Student: How does a nanobody grip a surface that mixes acids, bases and hydrophobic side chains? The target is a HEPN domain-containing protein from Eubacteriales: MAKTRADRKNYKCAFQKHAHTYDNWKNGSDISRRLLLCYCVECGLKCKIMQDNNIYRTSQADTDLEKVLGTHDFRLLLKAVKHAKVYQFKEFKTEYNEVVTAENFHQVCRYCIEQKKGETDSLNEFEKILKAIAEWLKEEI

The starting nanobody, numbered sequentially along its chain, is: QVQLVESGGGLVQAEGSLRLSCLVSGDTEYAVYLGWYRQAPGKQREFVARINYAGRTKYADSVRGRFTISKDNSKKTLYLQMGSLQPEDTAVYYCRLKSYGSYWGQGTQVTVSS

Tutor: It must accommodate both charge and shape. The target's helices present Glu125, Glu135, Glu139 and Glu140 alongside Lys128, Ile129, Ala132 and Trp136, while a loop supplies His83, Ala84 and Lys85. Every structure and binding effect we discuss is computed, not measured.

Student: The binder's Val32, in CDR1, rests against the target's Ala132, Glu135 and Trp136. Does the V32I variant hold on as well?

Tutor: No, it is predicted to hold on far less well, with no reliable placement. The space probably cannot fit an extra carbon.

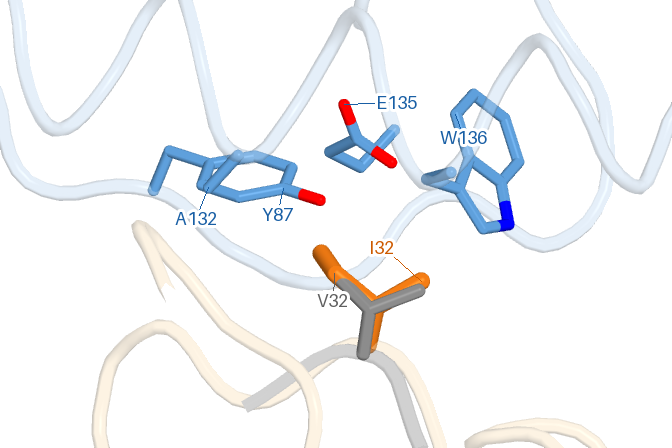
V32I near target Tyr87, Ala132, Glu135 and Trp136, with the old side chain gray, the new orange and target residues blue. These views use one predicted model apiece and draw its polar contacts as dashes; the text counts only contacts that most of the models share.

Student: The binder's Glu29 makes a backbone hydrogen bond to target Lys85, and Arg50, in CDR2, pairs with Glu139. Does E29R+R50H disrupt association?

Tutor: No, predicted association improves, making this the incumbent, our best so far. Arg29 keeps the backbone bond, though near the target's like-charged Lys90, and His50 lies against Glu139. Arginine may suit the nearby acidic Glu125, but neither substitution is isolated.

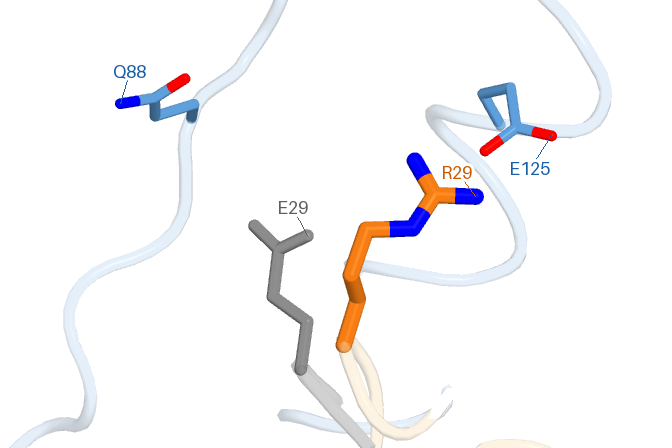
E29R with target Gln88 and Glu125.

Student: Our Ala31 has a backbone bond to Lys85, and Lys98, in CDR3, forms a salt bridge with Glu135. Does A31V+K98A compromise recognition?

Tutor: No, predicted recognition is about the same, so the incumbent stays. Val31 keeps the bond and Ala98 loses steady contact. Meanwhile, our Tyr33 meets Trp136 and Arg29 no longer sits near Lys90, perhaps offsetting the lost bridge.

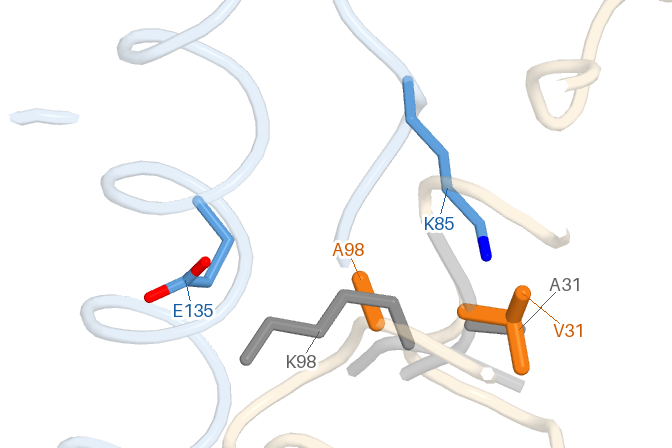
A31V+K98A with target Lys85 and Glu135.

Student: Would A31L, at that same backbone contact with Lys85, be a gain or a loss?

Tutor: A large predicted loss, with no dependable binding arrangement. Leucine may be hard to accommodate among these particular neighbors, though a backbone contact alone doesn't explain it.

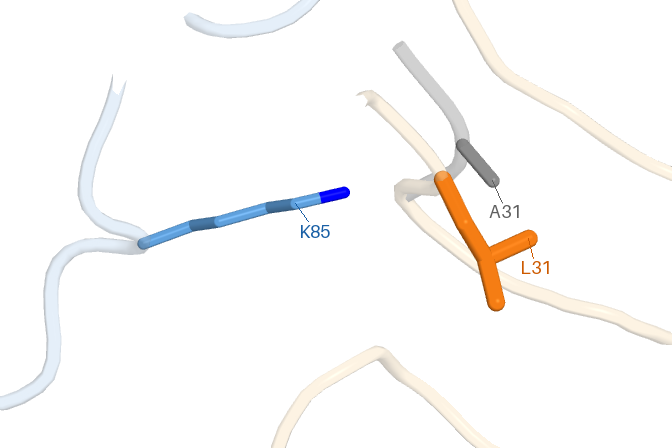
A31L laid onto the earlier design's pose, with target Lys85.

Student: Our Tyr30 hydrogen-bonds to Glu125 and lies against Lys128 and Ile129, while Lys58 pairs with Glu139. Should Y30G+K58N be avoided?

Tutor: Yes, predicted binding drops sharply, and the complex becomes uncertain. Losing either the ring or the charge could be responsible.

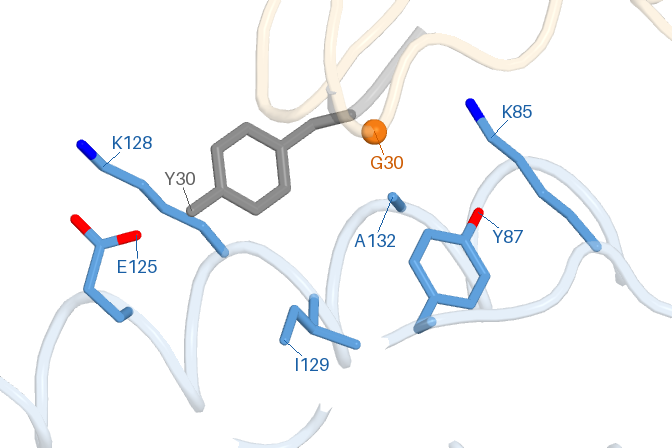
Y30G laid onto the earlier pose, with target Glu125, Lys128 and Ile129.

Student: Our Tyr33 grazes Glu139. Tyr53 leans on Lys85 and hydrogen-bonds to the backbone of His83 and Lys85. Does Y33W+Y53W hold on as well?

Tutor: No, it holds on less well in the prediction. Trp33 still only grazes Glu139, and Trp53 touches Lys85 without the hydrogen bonds. The larger rings may fit poorly, but their effects can't be separated.

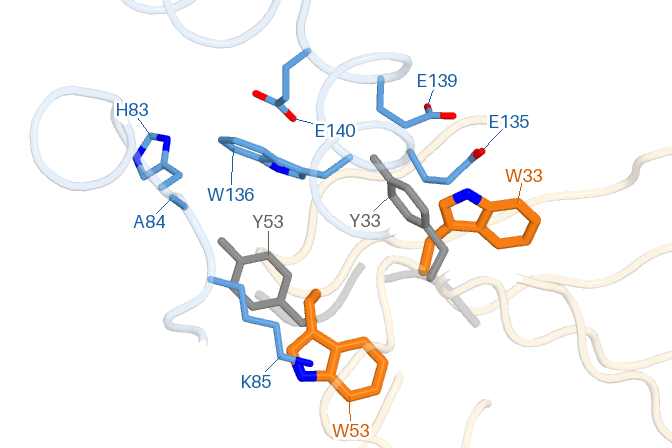
Y33W+Y53W with target His83, Lys85, Trp136 and Glu139.

Student: Does Y30G+Y53R disrupt association? It replaces the tyrosines touching Ile129 and Lys85.

Tutor: Yes, predicted association is severely disrupted, with no credible placement. Both designs containing Y30G fare badly, which casts suspicion on it, although arginine beside Lys85 could also be repelled.

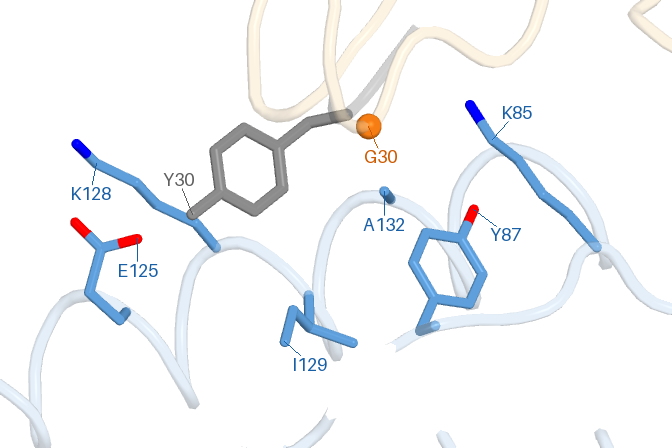
Y30G laid onto the earlier pose, with target Lys85, Glu125 and Ile129.

Student: Our Arg56, in CDR2, forms a salt bridge with Glu140. Does R56P compromise recognition?

Tutor: Yes, predicted recognition suffers greatly, and no trustworthy complex emerges. Proline removes the charge and constrains the backbone, and either could matter.

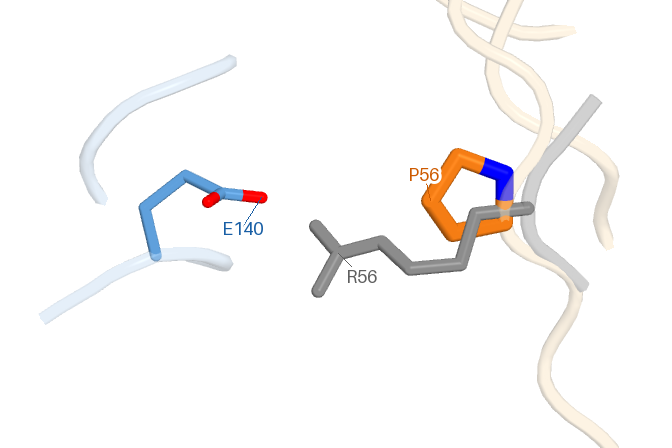
R56P laid onto the earlier pose, with target Glu140.

Student: Our Ala54 has no lasting contact, while Lys98 pairs with Glu135. Would A54D+K98H be a gain or a loss?

Tutor: A predicted gain, and the new incumbent. Asp54 brushes His83, His98 rests against Glu135 and hydrogen-bonds to it, and Arg29 is no longer close to Lys90. A compact hydrogen-bonding partner may suit Glu135, though Asp54 could also contribute.

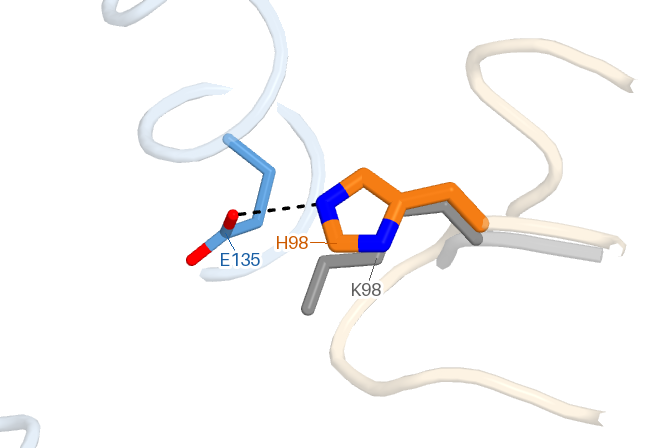
K98H with target Glu135.

Student: Should Y30K+Y33N be avoided? Tyr30 still meets Glu125, Lys128 and Ile129, and Tyr33 skims Glu139.

Tutor: Yes, computed binding falls steeply, leaving the placement unresolved. Lysine might pair with Glu125, but it lacks a broad ring and would bring positive charge near Lys128. Asn33 may share the blame.

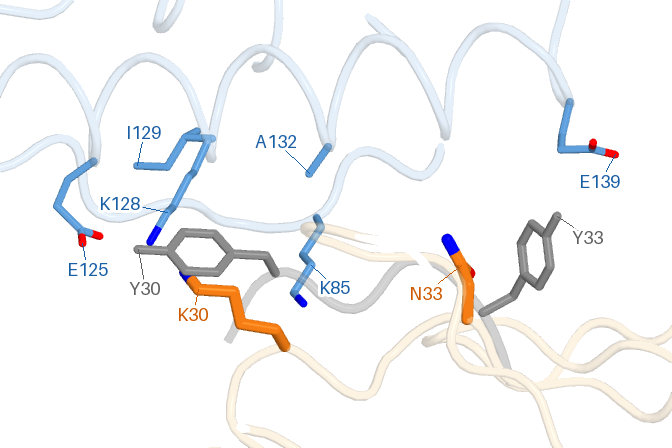
Y30K+Y33N laid onto the earlier pose, with target Glu125, Lys128, Ile129 and Glu139.

Student: In the incumbent, Arg29 has its backbone bond to Lys85 and a salt bridge with Glu125, which Tyr30 also hydrogen-bonds. Does R29Y+Y30F hold on as well?

Tutor: No, its predicted hold is far weaker, with no convincing arrangement. Phenylalanine keeps the ring, but both polar links to Glu125 are removed, suggesting that this acid needs a partner.

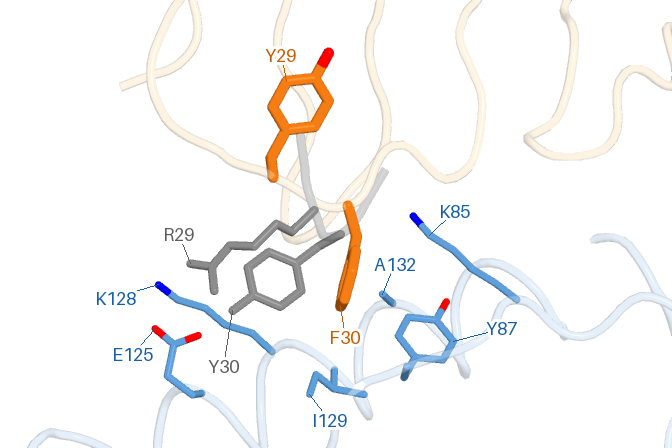
R29Y+Y30F laid onto the earlier pose, with target Lys85, Glu125 and Ile129.

Student: Our Thr28 lightly touches Lys85, while Tyr33 and His50 lightly touch Glu139. Does T28N+Y33L+H50R disrupt association?

Tutor: Yes, heavily, according to the prediction, and the placement is unreliable. Such faint contacts don't explain it. Arg50 is compatible with the starting complex, so I suspect the CDR1 substitutions, perhaps through loop shape.

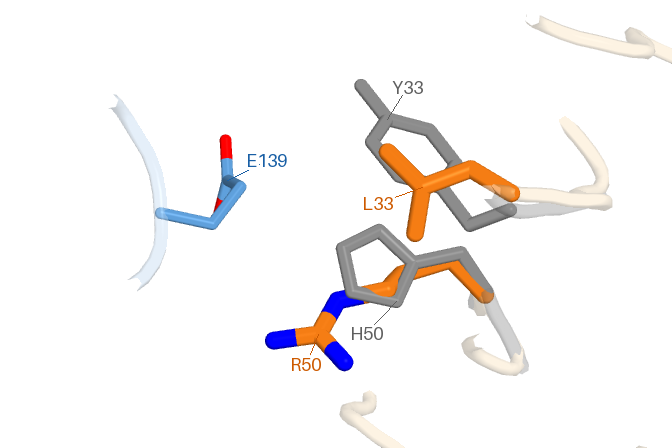
Y33L+H50R laid onto the earlier pose, with target Glu139.

Student: Ala31 has its backbone bond to Lys85, His50 grazes Glu139, and Tyr53 hydrogen-bonds to His83 and Lys85. Does A31L+H50R+Y53F compromise recognition?

Tutor: No, predicted recognition improves, and this becomes the incumbent. Leu31 keeps the backbone bond, Arg50 restores the Glu139 salt bridge, and Val32 gains contact with Glu135. Phe53 trades hydrogen bonds for a seat against Ala84, Lys85 and Trp136, plausibly a good hydrophobic fit. Since A31L alone is a large predicted loss in an earlier incumbent, its effect evidently depends on the surrounding residues.

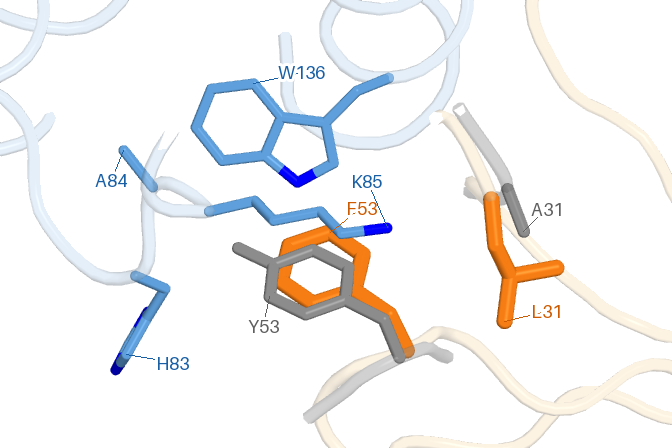
A31L+Y53F with target His83, Ala84, Lys85 and Trp136.

Student: Our Asn52 just reaches Glu139 and Glu140. Would N52S be a gain or a loss?

Tutor: A predicted gain, so it takes over as incumbent. Ser52 makes no steady contact, and Val32 loses touch with Glu135. The contacts don't explain the improvement, though a smaller residue might ease crowding near the acids.

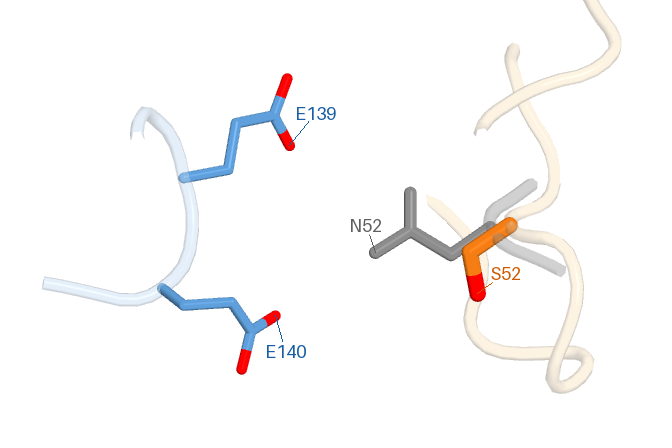
N52S with target Glu139 and Glu140.

Student: Leu31 has the backbone bond to Lys85, and Tyr33 now rests against Glu139. Should L31F+Y33K be avoided?

Tutor: Yes, predicted binding drops a long way, with no believable complex. Phenylalanine may be too bulky, or lysine may fail to replace the ring's packing despite the neighboring acid.

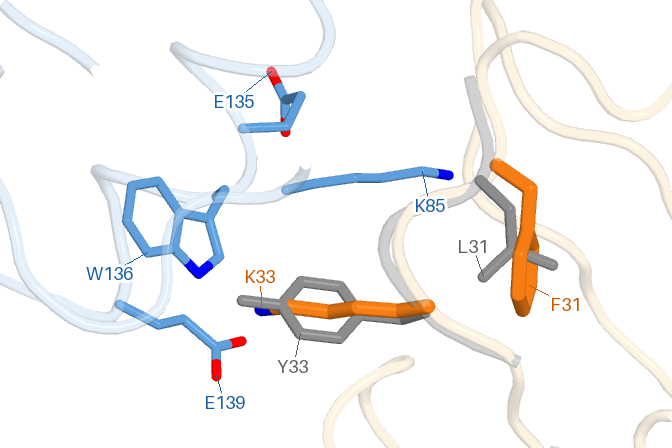
L31F+Y33K laid onto the earlier pose, with target Lys85, Trp136 and Glu139.

Student: Which design is best overall?

Tutor: The one carrying E29R+A31L+N52S+Y53F+A54D+K98H, with position 50 back to arginine. It is predicted to bind far better than the start, through a confidently modelled interface: QVQLVESGGGLVQAEGSLRLSCLVSGDTRYLVYLGWYRQAPGKQREFVARISFDGRTKYADSVRGRFTISKDNSKKTLYLQMGSLQPEDTAVYYCRLHSYGSYWGQGTQVTVSS

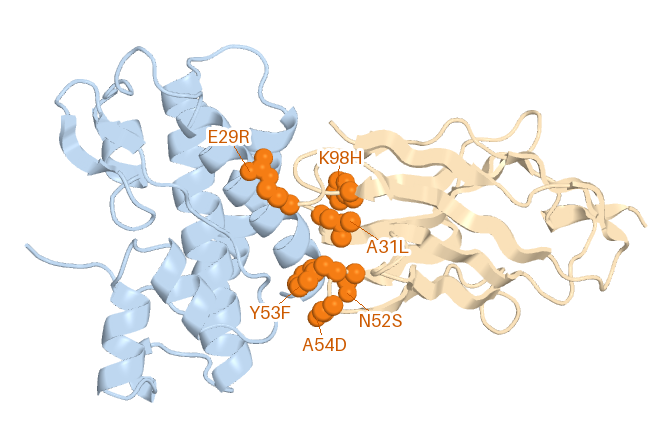
The final complex, with the target pale blue, the binder pale orange and side chains differing from the start as orange spheres.

Student: So what does this target want from a binder?

Tutor: The predictions favor partners for its acids: the binder's Arg29 and Tyr30 for Glu125, His98 for Glu135, Arg50 for Glu139 and Arg56 for Glu140. They also favor closely fitted packing: Tyr30 on Lys128 and Ile129, Val32 on Ala132 and Trp136, Phe53 on Ala84, Lys85 and Trp136, and the untested Tyr100 on Lys128 and Lys131. Binder positions 29 and 31 hold Lys85 through backbone bonds, and position 52 does better with a small serine.

They disfavor isoleucine at 32, proline at 56, and leucine at 31 without accompanying changes. Every design replacing Tyr30 or Tyr33 also fares worse, so both look worth keeping, although neither is ever changed alone.